# Nanobody design review: an actinomycete SDR oxidoreductase

The target was an SDR family NAD(P)-dependent oxidoreductase from Actinomycetes.

Target sequence: MTRTVLVTGGGTGIGRAVAERFAAAGDTVVVTGRRREPLERTAKELGDRVSALVCDSTDADSLTAALPELPARIDVLVNNAGGNTDLDTVG

Starting nanobody, numbered sequentially along the chain: QVQLAESGGGLVQPGGSLRLSCSASGGDSIILLMGWYRQAPGKQRELVASIIMYLGGSTNYADSVKGRFTISRDNVEKRVYLEMNNLKPEDTAVYYCNAKEARSNYWGQGTQVTVSS

The two are predicted to dock like this:
């Protein structure tokens, strides 16, 4: 019954802060971003509930290539990579 | 699970146009990406166009359709469209709608597009 959250742009301050909040609530969190090192550091520092996936989630080709590495489903999408932070959920 | 309904296929002459539509219903998670694939007889299914379903709406097109086909979306209705212009005989294929929830993939039943004089 664990909720799965995808945070795009999760290696930045806002995205990281959002990932931390969801992880603290007991959710499973995947953070994405273009740069491996900041992203993996964030995942390591935030604990076992947070994992990193290097991809450009604003590019359809990059996203498509990354899909096999994602969980089977996403319950909450935090779209931070495009310069705005939005929440999408499935009710 | 997600159910996809395609429409808009048919027979057209070379140079003609068609508009395909696909709607998604059901499902219990977020759809990240929708798009269109096609399969001609004896060939592998190939990507035609895809579009990200969240803010940004980035698109991707096969080289063979760039400048002729346009994918668009309606996020409220969870619907995508493929505007197909200047159609050529080599565009003849069954066109499939695709929706990707993260790892999970869903396919429509396909709609035939035939471009012939």

All structures and binding effects described here were computational predictions, with no experimental measurements behind them.

## CDR1 and the tip of CDR2

The first design combined D28E in the nanobody's CDR1 with L55G in its CDR2, and it ranked better than the start. D28 had rested against target R73, forming a salt bridge and a backbone hydrogen bond, whereas E28 kept only the hydrogen bond. Removing the leucine side chain left G55 scarcely in contact with target N79. These lost contacts did not explain the gain, and neither substitution could be credited alone. Both entered the baseline.

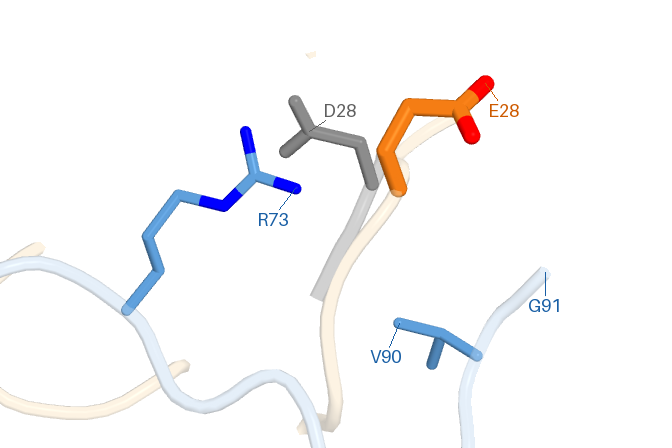
D28E near target R73, V90 and G91, with the old side chain in gray, the new one in orange and target residues in blue. Here and below, any dashes link polar atoms that lie close in one sampled model; a bond that most other predictions lack is treated as absent in the text.

S29Y, in CDR1, was predicted to stabilize the complex further. Tyrosine lay against target R73, as serine had, and its ring may have offered the long arginine side chain a broader surface. Elsewhere, binder L33 gained contact with target L67 and binder S58 formed a hydrogen bond to the backbone of target A60, while E28 lost its bond to R73. The benefit may therefore have come partly from a small resettling of the interface. The baseline now carried E28, Y29 and G55.

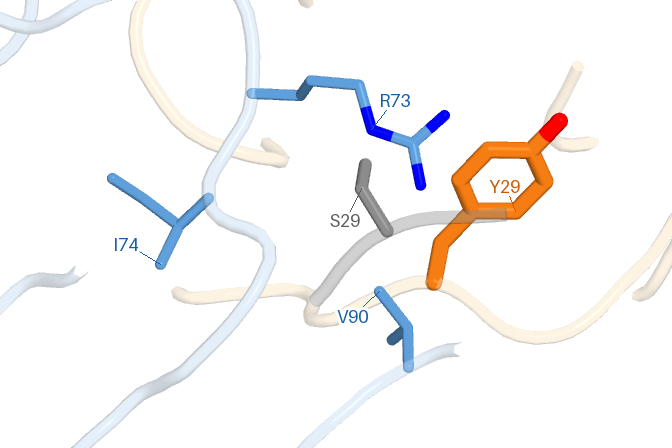
S29Y beside target R73, I74 and V90.

The neighboring substitution I30N was computed to be unfavorable. Isoleucine had covered a largely nonpolar patch formed by target I74, V76, L77, D88, T89 and V90. Asparagine made hydrogen bonds to the backbone of I74 and D75, but retained close packing only with I74 and V90, and the bond from binder S58 to target A60 disappeared. The new polar contacts apparently did not repay the lost coverage, and I30 was kept.

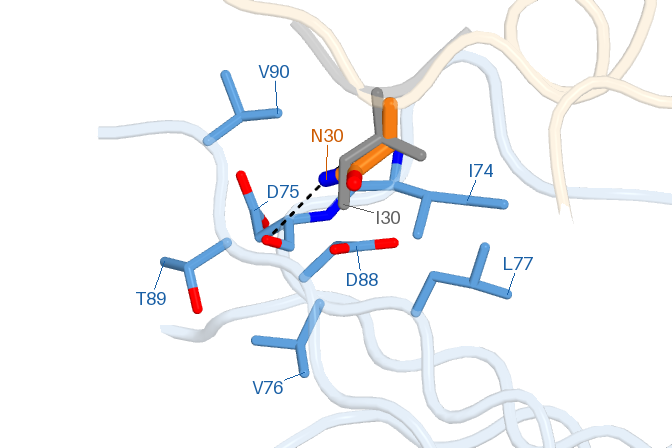
I30N among target I74, D75, V76, L77 and V90.

## The target's helical face and adjoining strands

E28A together with K100E in CDR3 was expected to hurt badly. In the baseline, E28 only grazed target V90, while K100 lay against L67 on the target's helix. The variant could not be placed reliably, so its contacts were unknown. Lysine has a long hydrocarbon stem that can cover a leucine, and glutamate would shorten that stem and reverse the charge. This made K100E a plausible cause, although E28A could not be excluded. Neither was retained.

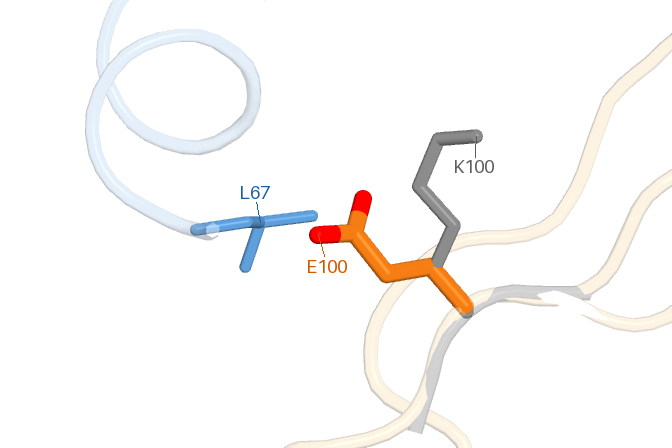
K100E near target L67, with the variant laid onto the baseline pose.

With I52F alone, the design ranked far worse. This CDR2 isoleucine had nestled against target T58, D59, A60 and L63, where a loop enters the helix. Phenylalanine yielded no dependable binding geometry. Since both residues are hydrophobic, the likely difficulty was fitting a large, flat ring where a compact, branched side chain had been.

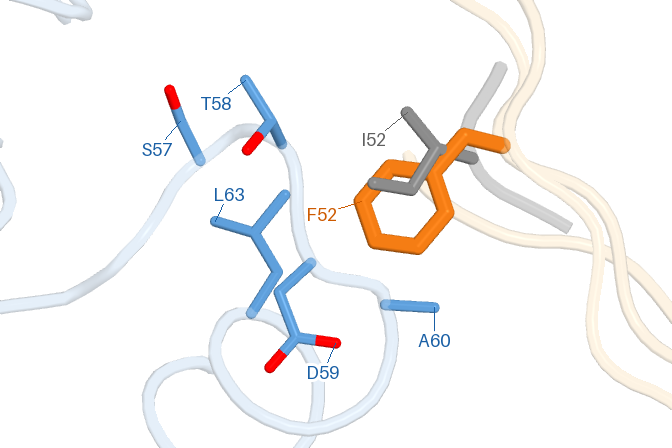
I52F beside target T58, D59, A60 and L63.

Restoring aspartate with E28D left the ranking about the same. D28 sat more closely against target V90 than E28 had, and binder N60 gained a hydrogen bond to target D61. In exchange, Y29 lost contact with target R73, and binder S58 lost its bond to target A60. The original salt bridge did not return. Either acidic residue seemed acceptable in this background, and E28 stayed in the baseline.

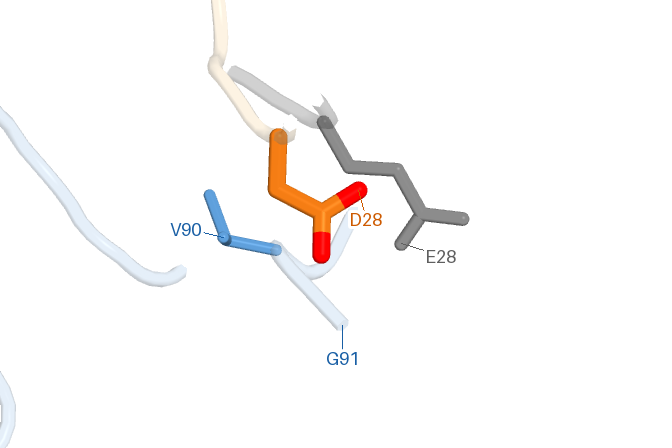
E28D next to target V90 and G91.

Pairing L32F in CDR1 with K100A was predicted to destabilize the complex strongly. L32 had touched the target's strand residues L6 and L77, and phenylalanine kept these while also reaching L63, L70 and I74. Meanwhile, A100 nearly lost contact with target L67, and Y29 came away from R73. The ring may have crowded the site, or the missing lysine stem may have outweighed the added packing. A wider set of hydrophobic contacts at position 32 was not enough, and the pair was dropped.

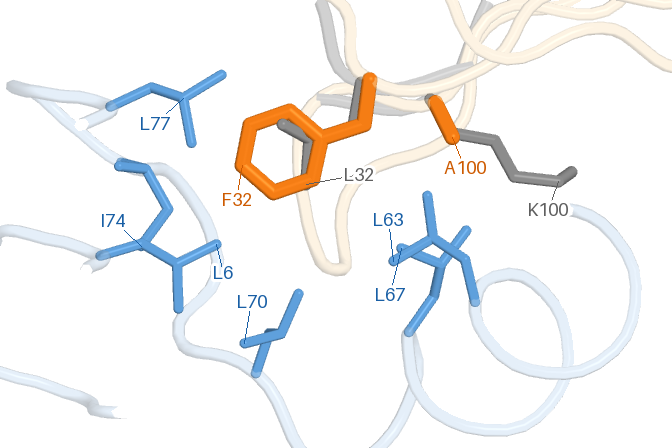
L32F and K100A with target L6, L63, L67, L70, I74 and L77.

## CDR3 and its neighboring loops

A102L, in CDR3, was expected to reduce affinity sharply. The alanine had sat against L70, R73 and I74 in the target loop that follows the helix. With leucine, the prediction did not settle on a trustworthy arrangement. A methyl group probably allowed the two loops to approach closely, leaving little room for anything larger, so A102 remained.

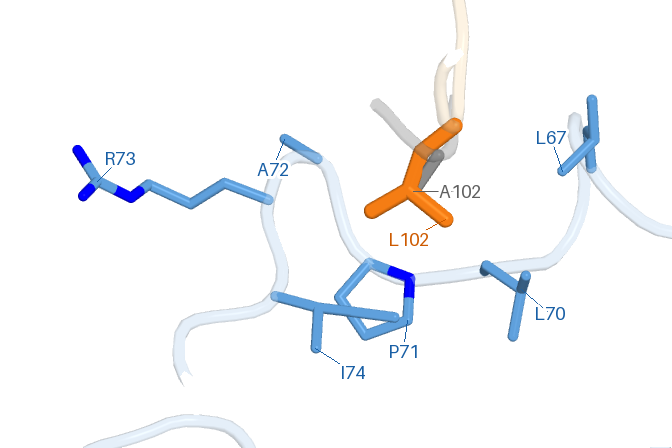
A102L against the target loop from L70 to I74, with L67 nearby.

The design carrying Y54K in CDR2 and K100D ranked far below the baseline. Y54 had contacted target S57, L63, L77 and N79 and formed a hydrogen bond to the S57 backbone, while K100 had covered target L67. No reliable complex emerged. Each substitution put a charge close to target leucines, one removing an aromatic ring and the other most of a hydrocarbon stem. Either could have been responsible, and both were discarded.

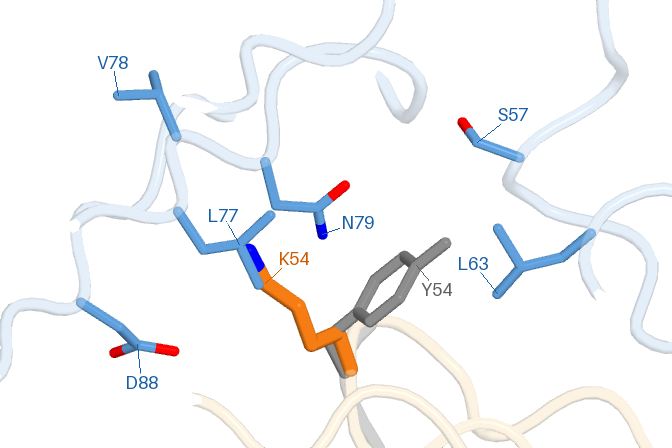
Y54K near target S57, L63, L77 and N79, with the variant overlaid on the baseline pose.

I52H with K100Y was computed to be highly unfavorable, and the nanobody's position was again uncertain. Histidine brought a polar ring to the isoleucine's site at target T58, D59, A60 and L63, while tyrosine replaced the flexible lysine beside target L67. The result agreed with the earlier sign that rings fitted poorly at position 52, but said little about Y100 by itself. The baseline was unchanged.

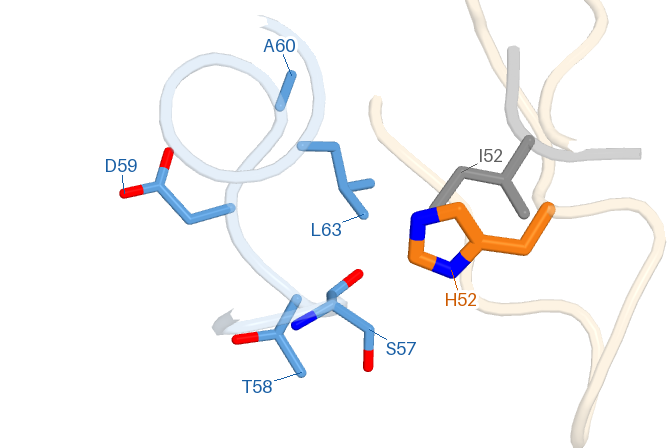
I52H beside target T58, D59, A60 and L63.

Combining L32Q and A102Y was also expected to hurt greatly, with no credible placement from which to read new contacts. Glutamine put a polar amide where leucine had met target L6 and L77. Tyrosine added considerable bulk where alanine had met target L70, R73 and I74. Poor hydrophobic matching and crowding were both reasonable explanations, and neither substitution was carried forward.

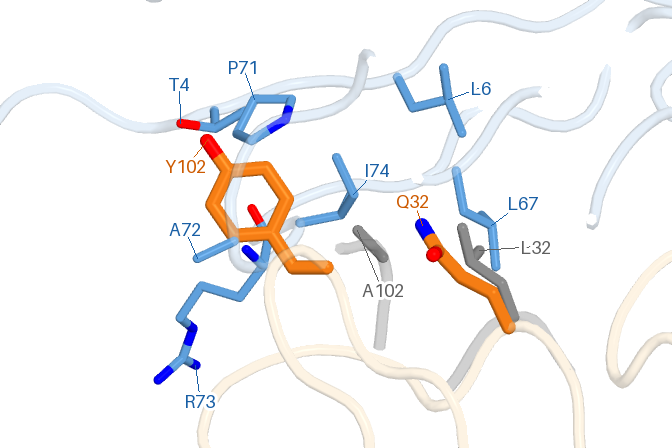
A102Y and L32Q near target L6, L67, R73 and I74, with the variant superimposed on the baseline pose.

## The edges of the hydrophobic surface

I30Y, made with T59W in the binder's CDR2, ranked worse than the baseline. Y30 had a backbone-to-backbone hydrogen bond with target I74 and lay against I74 and L77, but gave up the isoleucine's contacts with V76, D88, T89 and V90. W59 merely brushed target A60, as threonine had, and the bond from binder S58 to that alanine was lost. As with asparagine, reduced coverage at position 30 was a plausible cost, although a contribution from T59W remained possible. Both were set aside.

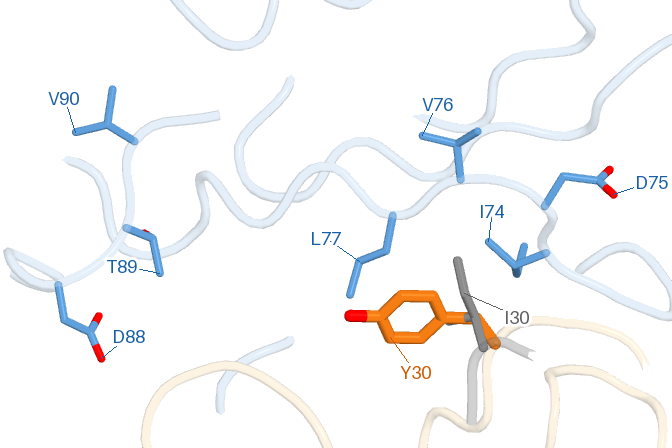
I30Y among target I74, V76, L77, D88, T89 and V90.

Y29S plus Y54K was predicted to be strongly destabilizing and could not be positioned with confidence. It removed the ring beside target R73 as well as the one spanning target S57, L63, L77 and N79. Serine at position 29 had supported a defined complex in earlier designs, so suspicion fell more heavily on Y54K, though this was an inference. The baseline kept both tyrosines.

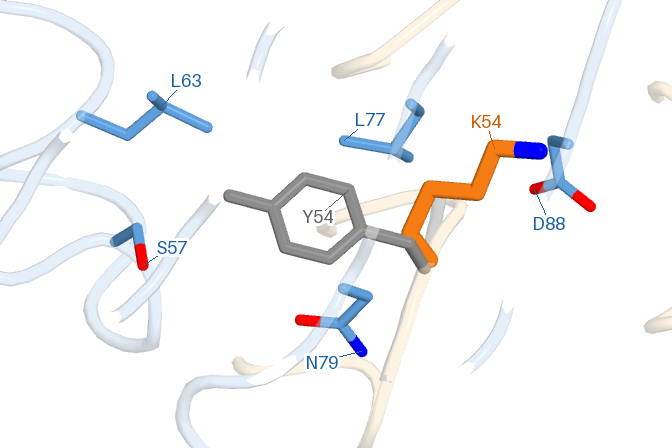
Y54K with target S57, L63, L77 and N79, shown by laying the variant onto the baseline pose.

Two CDR2 substitutions, I52L and G55R, were together expected to reduce affinity substantially. L52 kept contact with target T58, A60 and L63 but lost D59. Where glycine had hardly reached the target, R55 lay against N79 and A81 and formed a hydrogen bond to the A81 backbone. Farther away, binder Y29 separated from target R73, and binder L33 from target L67. Altered branching at 52 or added bulk at 55 may have shifted the nanobody at the expense of these CDR1 contacts. The pair was not kept.

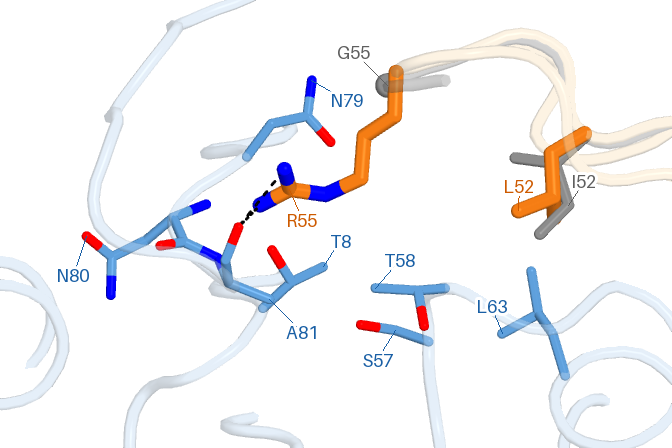
I52L and G55R with target T58, L63, N79 and A81.

## The target's L70–I74 loop and S57–N79 site

A design with E28W and R103M ranked much worse and gave no dependable model of the complex. E28 had only skimmed target V90. In CDR3, R103 had lain along target P68, P71 and A72, with a hydrogen bond to the L70 backbone and a backbone-to-backbone bond with P71. Methionine could in principle preserve the latter, but lacks arginine's charge and side-chain hydrogen-bond donors. That loss was a plausible cause, as was the bulk of W28, and both original residues stayed.

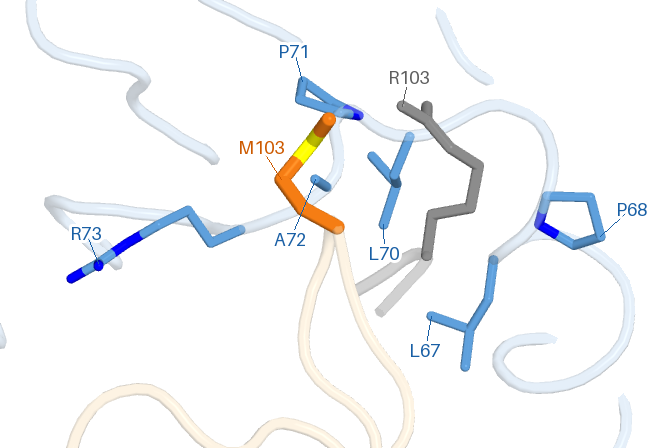
R103M near target P68, L70, P71 and A72, with the variant placed on the baseline pose.

A102Y on its own was computed to be very unfavorable. As with leucine, the alanine's close fit against target L70, R73 and I74 gave way to an uncertain placement, which strengthened the case that space was limited. This substitution could also account for the earlier L32Q and A102Y result, leaving the effect of L32Q unknown. A102 was retained.

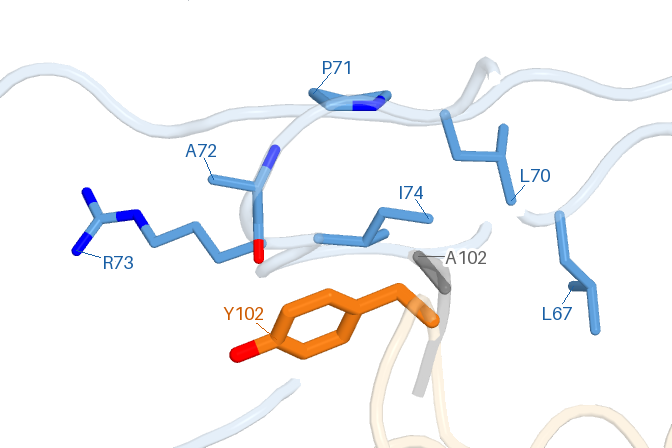
A102Y against target L70, P71, A72, R73 and I74.

Y54L was expected to hurt severely, and no convincing binding arrangement was found. Leucine remained hydrophobic, but lacked both the tyrosine's broad ring against target L63, L77 and N79 and a hydroxyl to reach the S57 backbone. Nonpolar character alone appeared insufficient, so the baseline stood.

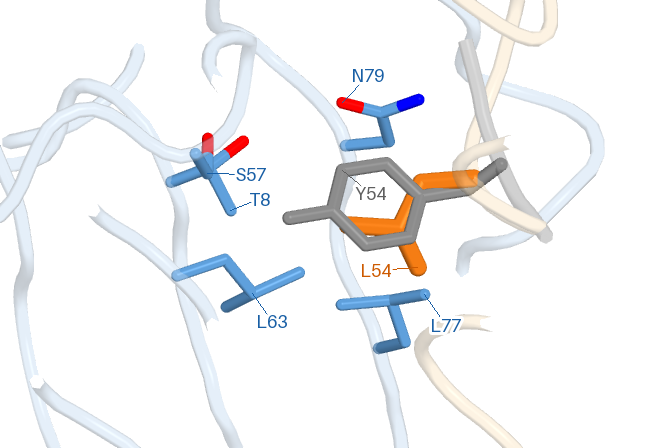
Y54L among target S57, L63, L77 and N79.

Y54H ranked worse, though less drastically than Y54L. Histidine still touched target L77, but lost the contacts with S57, L63 and N79, including the hydrogen bond. A flat ring seemed to preserve part of the fit, while tyrosine's full reach was apparently needed to span the site. Y54 was kept.

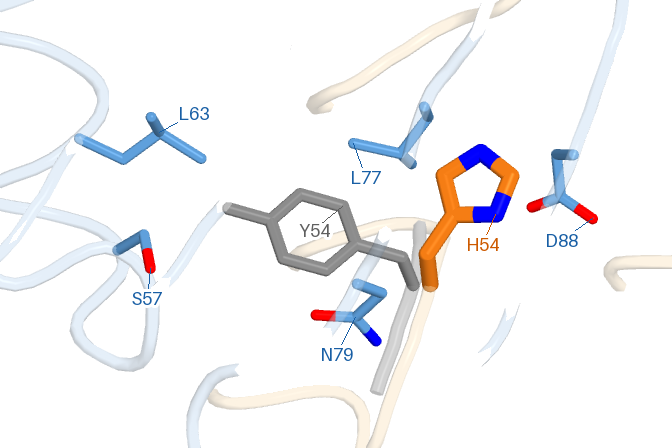
Y54H among target S57, L63, L77 and N79.

## The interface as a whole

The best design was the baseline established by D28E, L55G and S29Y. It ranked far better than the start, and its predicted interface was moderately confident.

Final nanobody: QVQLAESGGGLVQPGGSLRLSCSASGGEYIILLMGWYRQAPGKQRELVASIIMYGGGSTNYADSVKGRFTISRDNVEKRVYLEMNNLKPEDTAVYYCNAKEARSNYWGQGTQVTVSS

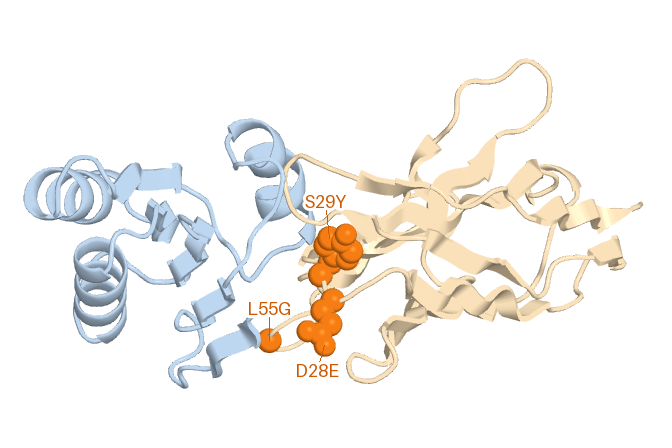
The final complex, with the target in pale blue, the binder in pale orange and side chains that differ from the start as orange spheres.

The predictions favored closely fitted nonpolar side chains over the target's helix and strands. Binder I30 covered target I74, V76, L77 and V90, and I52 met target A60 and L63, with a compact, branched shape preferred at both. Binder Y54 supplied a ring against target L63 and L77 and a hydrogen bond to the S57 backbone. Binder L32 and L33 completed this surface, although neither was varied alone.

Along the target's L67–I74 stretch, the predictions favored a small residue at binder position 102 and tyrosine over serine at 29. K100 and R103 appeared worth keeping for their long side chains and, for arginine, backbone recognition, but both were changed only in pairs. Binder S58 and S104 added hydrogen bonds to the target backbone. Position 28 accepted either acidic residue, and glycine at 55 was compatible with the best result without being shown to cause it.

The changes to avoid, by these predictions, were bulk at binder 102, rings at 52, replacement of Y54, and trading the coverage of I30 for polar contacts. New hydrogen bonds or extra contacts were not computed to help when the existing hydrophobic fit was lost with them.